Designing a nanobody against a bacterial DNA polymerase beta domain

The target is the DNA polymerase beta domain region of a bacterial protein, and the binder is a 121-residue nanobody (VHH).

Target sequence: MQSTDKLLKTLQDFKQKHAQEYGLLEIGLFGSVARGELKESSDVDVVIRIERPDLFLLAGLKSELEEVLQCPVDIVTYRENMNPFLKRRIDKEALYA

Starting nanobody: QVQLVESGGGLVQAGGSLRLSCAASGFSFRESVTYWYRQAPGKEREWVAAIDNYKGETRYADSVKGRFTISRDNAKNTVYLQMNSLKPEDTAVYYCNVAFLREDGRLVQYWGQGTQVTVSA

Predicted complex (target, then binder):
């Protein structure tokens, strides 16, 4: 697994190339990768904010992120009415590209 | 809890037709997208068709456009792939895949076990 800094740089490049295509407003890392706790966990937690959620776009986004990051990706869409424990964790620890 | 049950595969002669089904349970089917993929021996898995189960919007790979039709029946939580004018190159294991958002905003995807389609010359 790449370092947190390298993952963020990859996300920044991805955002610059693809933001308009996906309506992507923000993209960031959270969870163990954002905390610097790179362990045997293979999944990277990615939070996104998107103008108009569209499942066709979201599934494509997940696939492209897994390709550029070279690891499994869990995508969470940020919303005001999301699970409050997850929201608080993302608000506290997310590293945005 | 999520279950996808594929059916309808089989052996058919070139020019024939088959209808695949993907029956789903354990999630909000109406707020999901269903994909069909296929994988031929020795090749990478490739996307075939997709339907947004809420809006009914469909998309197709160029290789199947005009021959395959994806549809859904929201009352039965089932997606169909009608395959007409089948060719030997359509021979593959066909997989359904469903994508949806959980209440916490997490995007999840599930795969079926696959159903074999064999088209003889």
């Amino acid at each position: 697994m790449q370092s947190t800094d390298k993952l963020l740089k990859t996300l920044q490049d991805f955002k610059q190339k693809h933001a308009q295509e996906y309506g992507l407003l923000e993209i960031g890392l959270f969870g163990s990768v954002a905390r610097g706790e790179l362990k045997e966990s293979s999944d990277v937690d990615v939070v996104i904010r998107i103008e108009r959620p569209d499942l066709f776009l979201l599934a494509g986004l997940k696939s492209e992120l897994e390709e550029v990051l070279q690891c499994p990706v869990d995508i969470v869409t940020y919303r005001e009415n999301m699970n409050p424990f997850l929201k608080r964790r993302i608000d506290k620890e997310a590293l945005y590209a | 809890q999520v279950q996808l049950v594929e059916s309808g595969g089989g052996l058919v002669q070139a020019g024939g037709s088959l209808r695949l089904s993907c029956a789903a349970s354990g999630f909000s089917f109406r707020e999901s997208v269903t994909y069909w993929y296929r994988q031929a021996p020795g090749k990478e898995r490739e996307w075939v068709a997709a339907i947004d189960n809420y809006k009914g919007e469909t998309r197709y790979a160029d290789s199947v456009k005009g021959r395959f039709t994806i549809s859904r029946d929201n009352a039965k939580n089932t997606v169909y792939l009608q395959m007409n004018s089948l060719k030997p190159e359509d021979t593959a294991v066909y997989y359904c895949n469903v994508a949806f958002l959980r209440e916490d905003g997490r995007l999840v995807q599930y795969w079926g076990q696959g159903t074999q389609v064999t088209v003889s010359a």

The target site combines helical residues (L55, F56, L58, A59, K62, L86, R89), strand residues (D45, D74, I75, V76, T77) and loop residues (F30, P53, D54, R79, M82). Numbering is sequential along each chain rather than by an antibody scheme.

All structures and outcomes here are computed predictions, and none has been checked by experiment. Each trial mutates the parent, meaning the best design so far. Mutations always refer to the nanobody.

1. E57D/L101H shortens an acidic side chain in CDR2 and puts a polar ring in place of a CDR3 leucine. The model cannot place the starting design reliably on the target, so neither old residue has known contacts. Predicted binding is reduced, and the parent stays. The variant has no dependable pose either, which leaves no structural explanation and no way to divide the loss between the mutations.

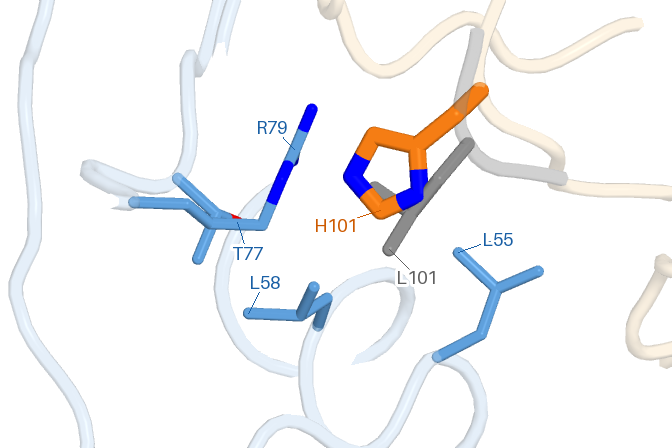
L101H near target L55, L58, T77 and R79, with the old side chain in gray, the new one in orange and target residues in blue. Dashes in these pictures mark polar contacts in a single prediction; a bond that most other predictions lack is treated as absent in the text.

2. G105L gives a flexible CDR3 glycine, whose contacts are unknown, a hydrophobic side chain. Predicted binding is essentially unchanged, and the mutation is not kept. The placement remains uncertain, so leucine here is not enough to settle the starting design on the target.

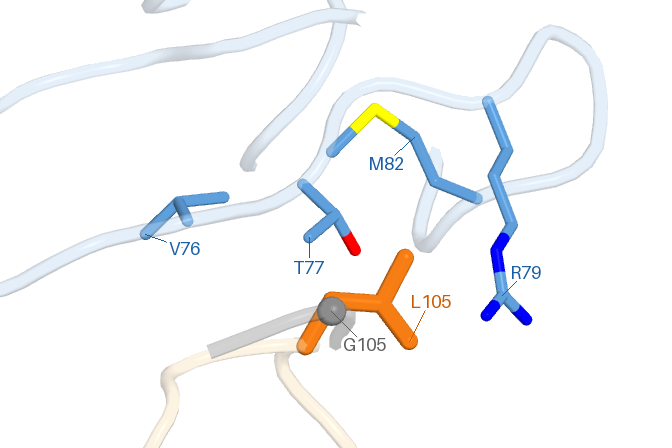
G105L with target V76, T77, R79 and M82.

3. D52Q replaces a CDR2 aspartate, also without assignable contacts, with a longer, neutral amide. The variant performs about like the parent in silico and is set aside. With neither design convincingly docked, this says little about what the position prefers.

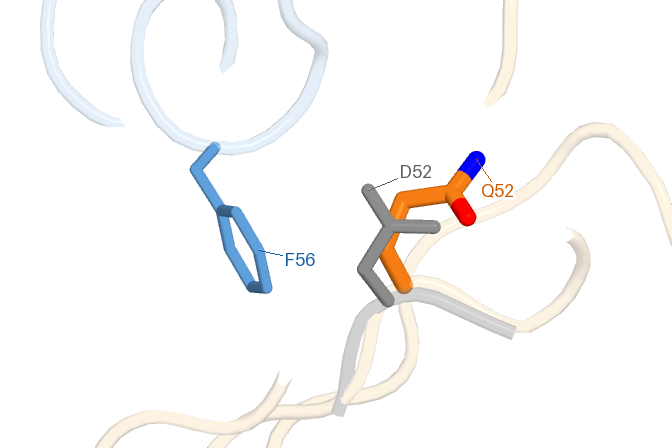
D52Q beside target F56.

4. V33L lengthens a hydrophobic CDR1 side chain by one carbon. The valine has no established partner. This design is more likely to bind, by the model, and becomes the parent. A credible pose now appears, with L33 resting against target L55 and F56. Leucine probably reaches this greasy helical surface better than the shorter valine can.

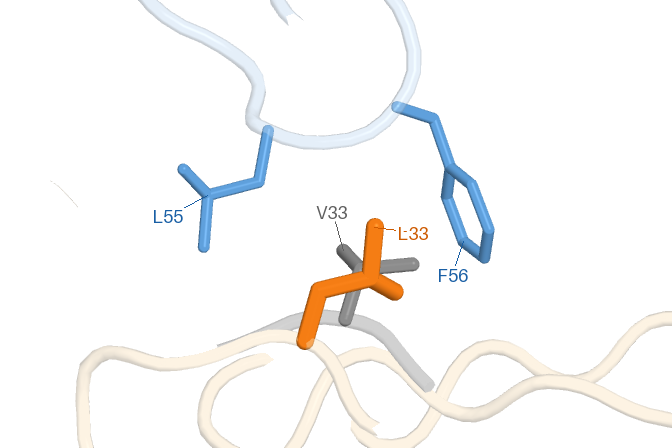
V33L next to target L55 and F56.

5. L101G removes a CDR3 side chain that lies against target L58. The modelled interaction gets much weaker, and the parent is retained. The model can no longer settle on a pose. Glycine both gives up the leucine-to-leucine contact and makes the loop more flexible, and either change could account for the loss.

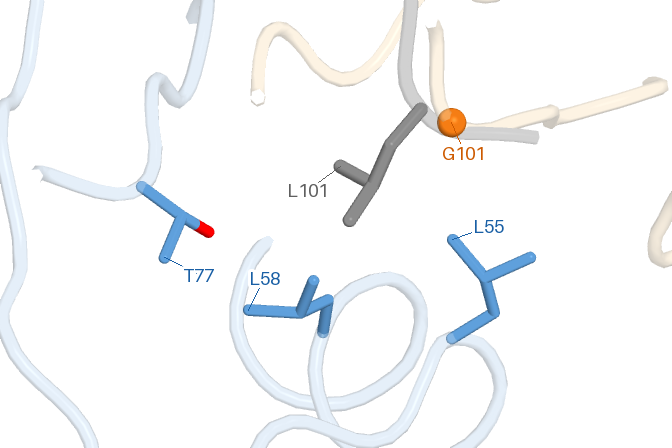
L101G with target L55, L58 and T77.

6. S32Q/L107M enlarges a CDR1 serine that only grazes target L55 and swaps a CDR3 leucine for methionine. Binder L107 sits against target L58 and K62, and its backbone hydrogen-bonds to that of target I75. The pair is predicted to impair binding severely and is discarded. No reliable pose remains. Glutamine may crowd the helix, or flexible methionine may fit less snugly than leucine, but the trial cannot separate these possibilities.

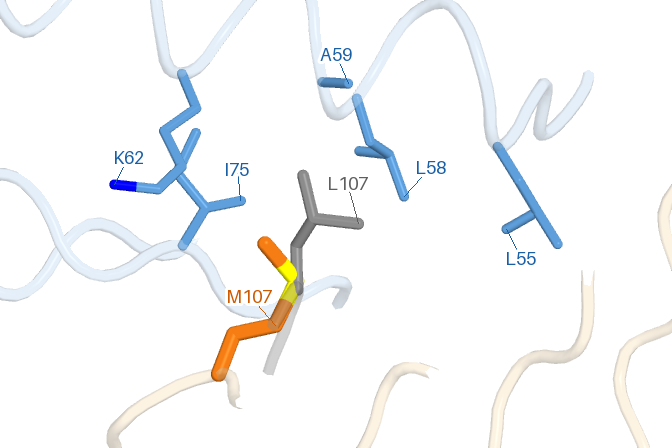
L107M among target L55, L58, A59, K62 and I75.

7. G105Y/L107E puts an aromatic ring and an acid into CDR3. In the parent, the backbone of G105 hydrogen-bonds with target T77, while L107 contacts target L58, K62 and I75. The variant underperforms badly in silico, so it is dropped. Its placement is uncertain. Glutamate might seem a good partner for target K62, but it also brings a charge up against target L58, which could be costly. The tyrosine may share the blame.

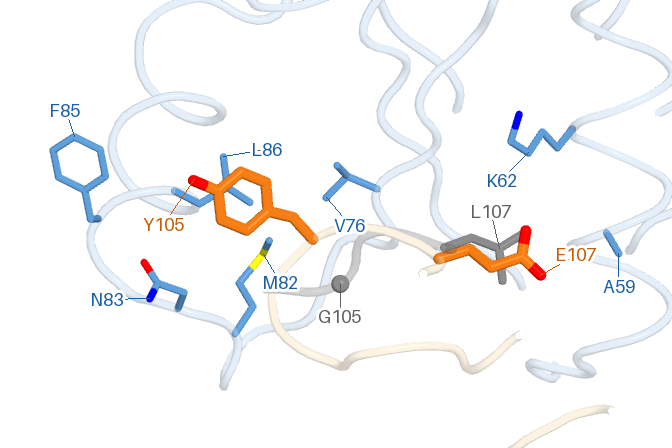
G105Y/L107E overlaid on the parent's pose, with target residues including A59, K62, V76, M82 and L86.

8. L33E/K55A changes the CDR1 leucine that touches target L55 and F56, along with a CDR2 lysine that forms a salt bridge to target D54. Predicted binding is sharply reduced, and the parent stands. The model loses the pose. Both mutations are plausible culprits, since one puts an acid on a hydrophobic patch near target D54 and the other removes the positive charge paired with that aspartate.

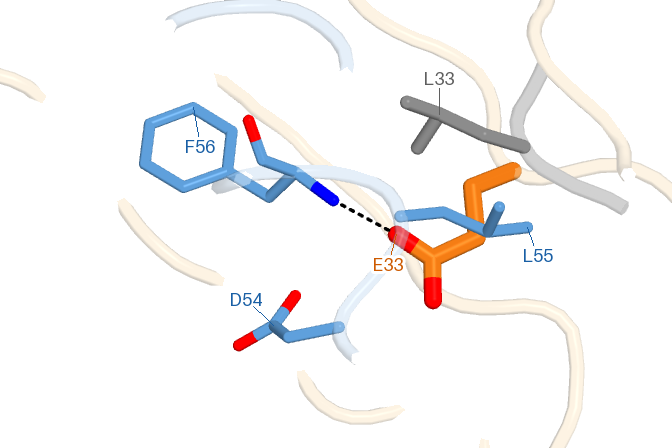
L33E with target D54, L55 and F56.

9. R106K/L107I makes two conservative swaps in CDR3. Binder R106 forms salt bridges with target D45 and D74 and leans on V76, while L107 has its contacts with target L58, K62 and I75. By the model, the variant is far less likely to bind, and it is not carried forward. It has no trustworthy pose. Charge and hydrophobicity are preserved, so shape is the likely issue: lysine lacks arginine's broad, flat tip, and isoleucine branches closer to the backbone than leucine.

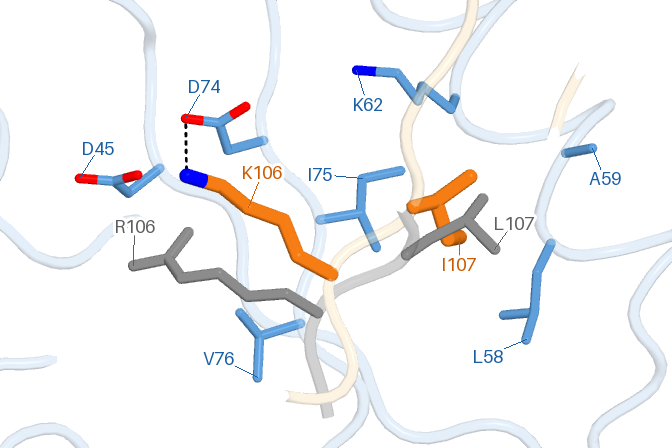
L107I and R106K with target D45, L58, K62, D74, I75 and V76.

10. G105L/R106W makes two neighboring CDR3 positions hydrophobic. The glycine's backbone bonds to target T77, and the arginine pairs with target D45 and D74 and touches V76. The modelled interaction gets stronger, making this the new parent. L105 keeps the backbone pairing with target T77 and adds side-chain contact with R79 and M82. W106 spreads across target F30, D45, D74, I75, V76 and L86. The extra buried surface seems to outweigh the lost salt bridges, although this trial cannot credit either mutation alone. G105L made no difference in trial 2, but that parent had no settled pose.

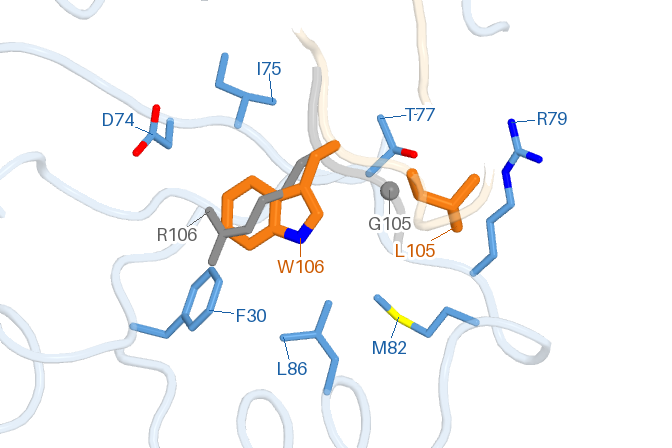
R106W and G105L with target F30, D74, I75, T77, R79, M82 and L86.

11. D52Q/L107D removes an acid from CDR2 and adds one to CDR3. Binder D52 touches target F56 and lies near the like charge of target D54, and L107 still meets target L58, K62 and I75. Predicted binding falls steeply, so both mutations are rejected. The variant cannot be docked with confidence. A short acid is probably a poor substitute for leucine against target L58. Still, D52Q may contribute, because its neutral result in trial 3 came before there was a defined interface.

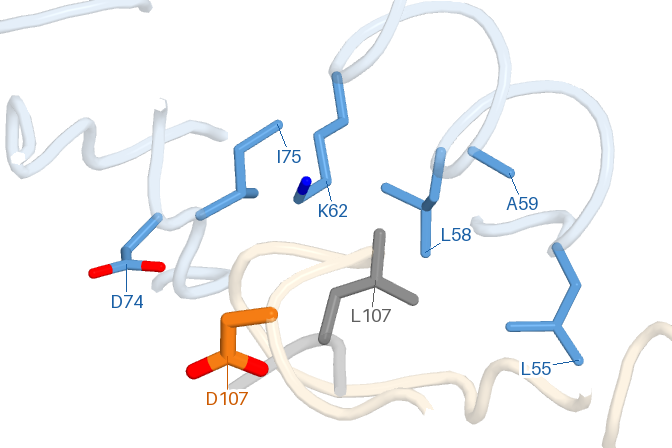
L107D superimposed on the parent's pose, with target L55, L58, A59, K62, D74 and I75.

12. A99F puts a large aromatic side chain on a CDR3 position where alanine just brushes target L55. The variant outperforms the parent by a wide margin in silico and replaces it. F99 lies against target A59 and K62. The small alanine on the target helix presumably leaves room for a ring, which fills space that the binder's own alanine could not reach.

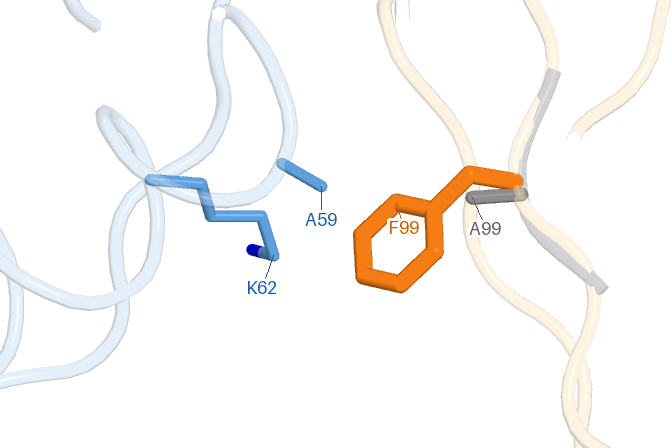
A99F beside target A59 and K62.

13. L33M trades the branched CDR1 leucine on target L55 and F56 for an unbranched side chain of similar size. The mutation is predicted to impair binding greatly, and leucine stays. M33 touches the same target residues, but contacts shift elsewhere. Binder F99 gains target L55 and L58, L101 loses target L58, L107 exchanges target K62 for T77, and E57 moves away from target D54. These shifts do not clearly explain so large a drop, though they suggest that leucine's shape helps seat the other loops.

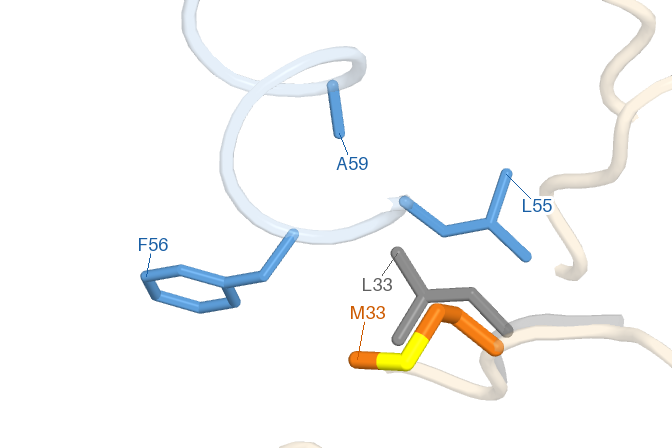
L33M with target L55, F56 and A59.

14. T34V/T58I replaces a threonine in CDR1 and another in CDR2 with hydrophobic residues that are also beta-branched. Neither threonine makes lasting contact with the target. Predicted binding is improved, and the double mutant becomes the parent. The new residues stay off the target too, but binder Y35 now meets target F56. The benefit is probably indirect, perhaps through firmer packing within the nanobody, and cannot be assigned to one mutation.

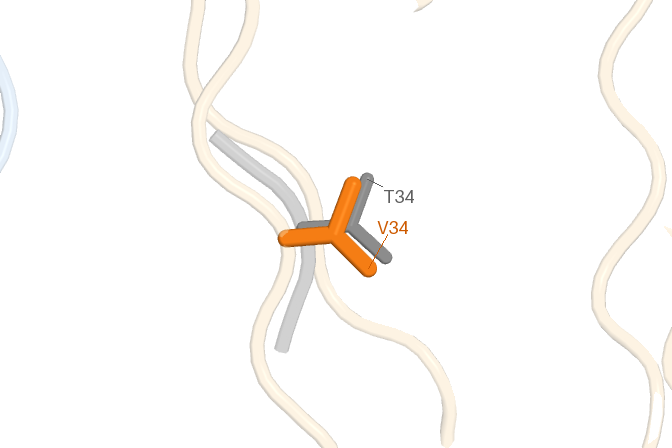
T34V, with no target residue near enough to be drawn.

15. W106R restores the original arginine in place of the CDR3 tryptophan that covers target F30, D45, D74, I75, V76 and L86. The modelled interaction gets weaker, so tryptophan is kept. Arginine recovers its salt bridges to target D45 and D74 and still touches V76, but gives up F30, I75 and L86. This single change isolates position 106. It suggests that covering the hydrophobic surface is worth more than pairing with the acids, perhaps because salt bridges must repay the cost of stripping water from their charges.

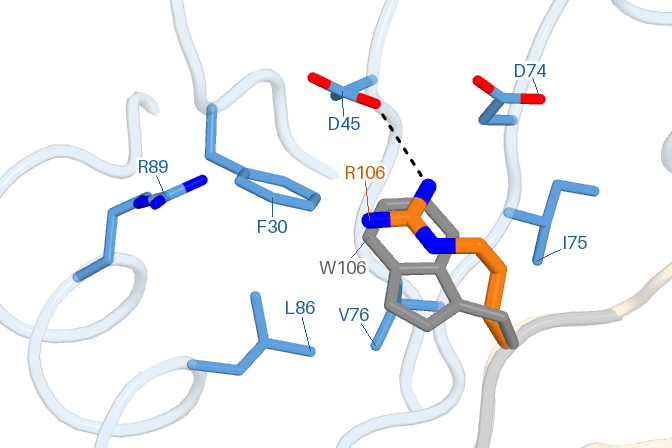
W106R among target F30, D45, D74, I75, V76, L86 and R89.

16. Y54V shrinks a CDR2 tyrosine that has no consistent target contact. The variant is about as likely to bind as the parent, by the model, and is not adopted. V54 makes glancing contact with target L55, and binder K55 comes near the like charge of target R52. Both effects may be too minor to matter, or they may cancel.

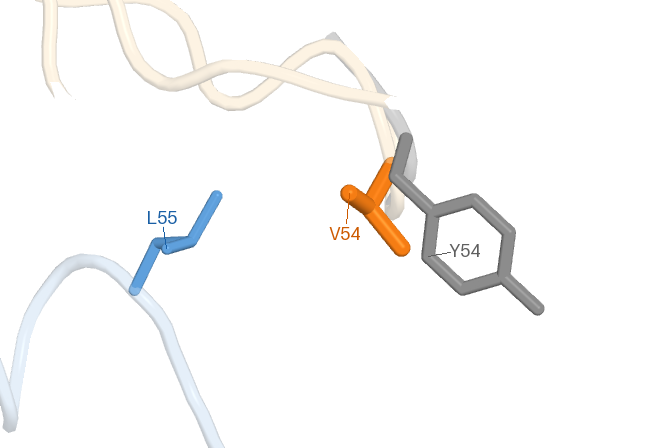
Y54V near target L55.

17. D104L replaces a CDR3 aspartate that only skims target V76 and L86 with a hydrophobic residue. Predicted binding is greatly reduced, and the aspartate stays. The backbone of L104 hydrogen-bonds to target T77 and R79, and binder L107 gains packing against target I75. However, L105 loses its packing with target T77 and R79, and W106 loses target D45. The loop appears to rearrange, so the aspartate may matter more for holding its shape than for touching the target.

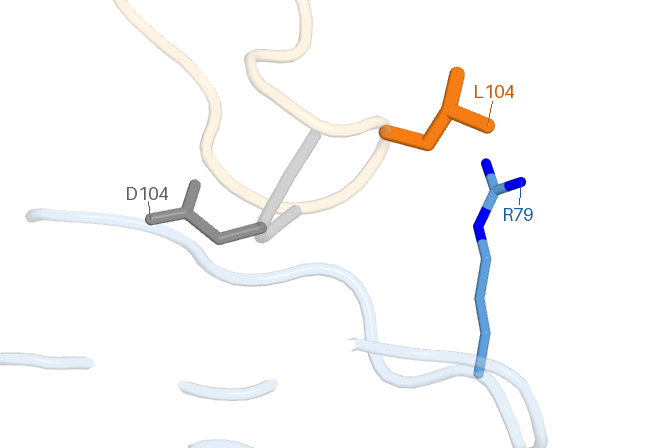
D104L near target R79, with the old binder laid onto the new pose.

18. Y54S puts a small polar residue in place of the same CDR2 tyrosine, which lacks a regular partner on the target. In silico there is no real change, and the parent is retained. Serine makes no lasting contact either, and binder L105 loses its packing with target T77 at no evident cost. Together with the valine result, this suggests that side chain 54 contributes little.

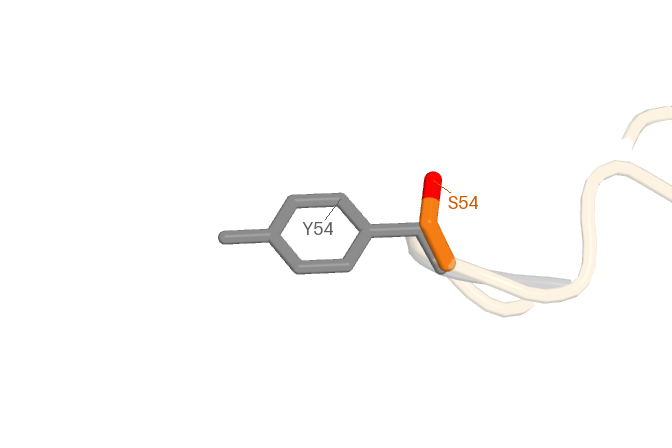
Y54S, with no target residue within drawing range.

19. D52N removes the charge from the CDR2 aspartate that touches target F56, while keeping nearly the same shape. The variant underperforms in silico and is not kept. N52 still touches target F56, so the contacts do not explain the loss. One might expect neutralizing an acid in the vicinity of target D54 to help, but the aspartate may have a role within its own loop.

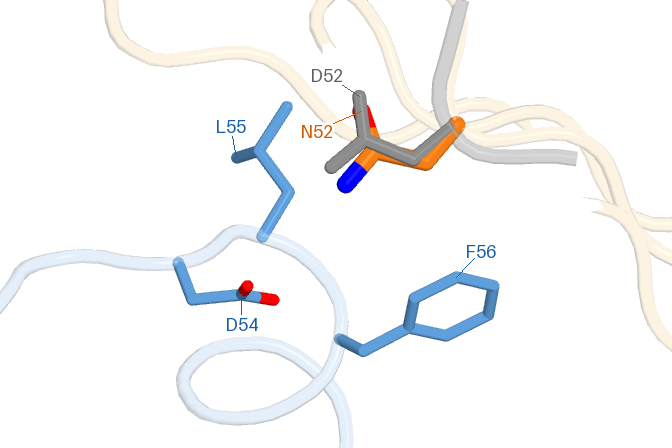
D52N with target D54, L55 and F56.

The best design overall is the one from trial 14, carrying V33L/T34V/T58I/A99F/G105L/R106W. It has a confidently modelled interface and is predicted to be far more likely to bind than the starting nanobody.

Final sequence: QVQLVESGGGLVQAGGSLRLSCAASGFSFRESLVYWYRQAPGKEREWVAAIDNYKGEIRYADSVKGRFTISRDNAKNTVYLQMNSLKPEDTAVYYCNVFFLREDLWLVQYWGQGTQVTVSA

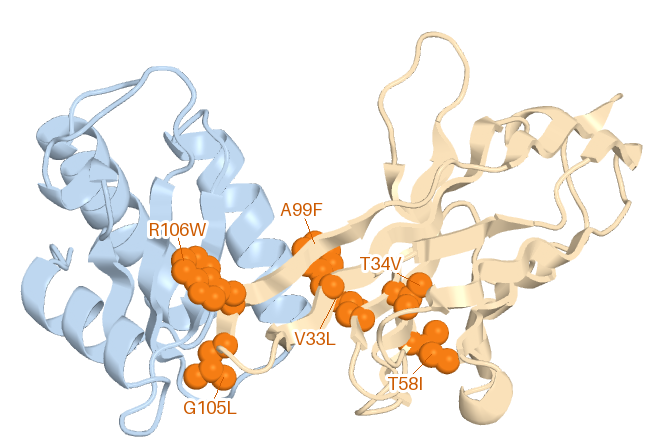
The whole final complex, with the target in pale blue, the binder in pale orange and side chains that differ from the start as orange spheres.

The predictions favor a binder that covers two largely hydrophobic areas of this target. The first is the helix bearing target L55, F56, L58, A59 and K62. Here the model prefers leucine at binder position 33, over valine or methionine, and an aromatic ring at 99 against target A59. Binder L101 and L107 cover target L58, and Q109 joins L107 on target K62. Binder Y35, A50, D52, E57 and R59 gather around target F56, while K55 supplies a salt bridge to target D54.

The second area is the target strand from D74 to T77 and its surroundings. The backbones of binder L105 and L107 pair with target T77 and I75, and the L105 side chain reaches target R79 and M82. Between those leucines, tryptophan at 106 is favored over arginine despite the nearby acids. Away from the contact surface, V34 and I58 are favored as a pair, and position 54 accepts tyrosine, valine or serine about equally.

The predictions argue against stripping the side chain from 101, putting leucine at 104 or changing D52 to asparagine. Acids at 33 or 107 also look risky, and every variant that replaces L107 fares much worse, though all of these are tested alongside a second mutation. Even conservative swaps can be costly here, so the model appears to reward side chains that match the target's shape as well as its chemistry.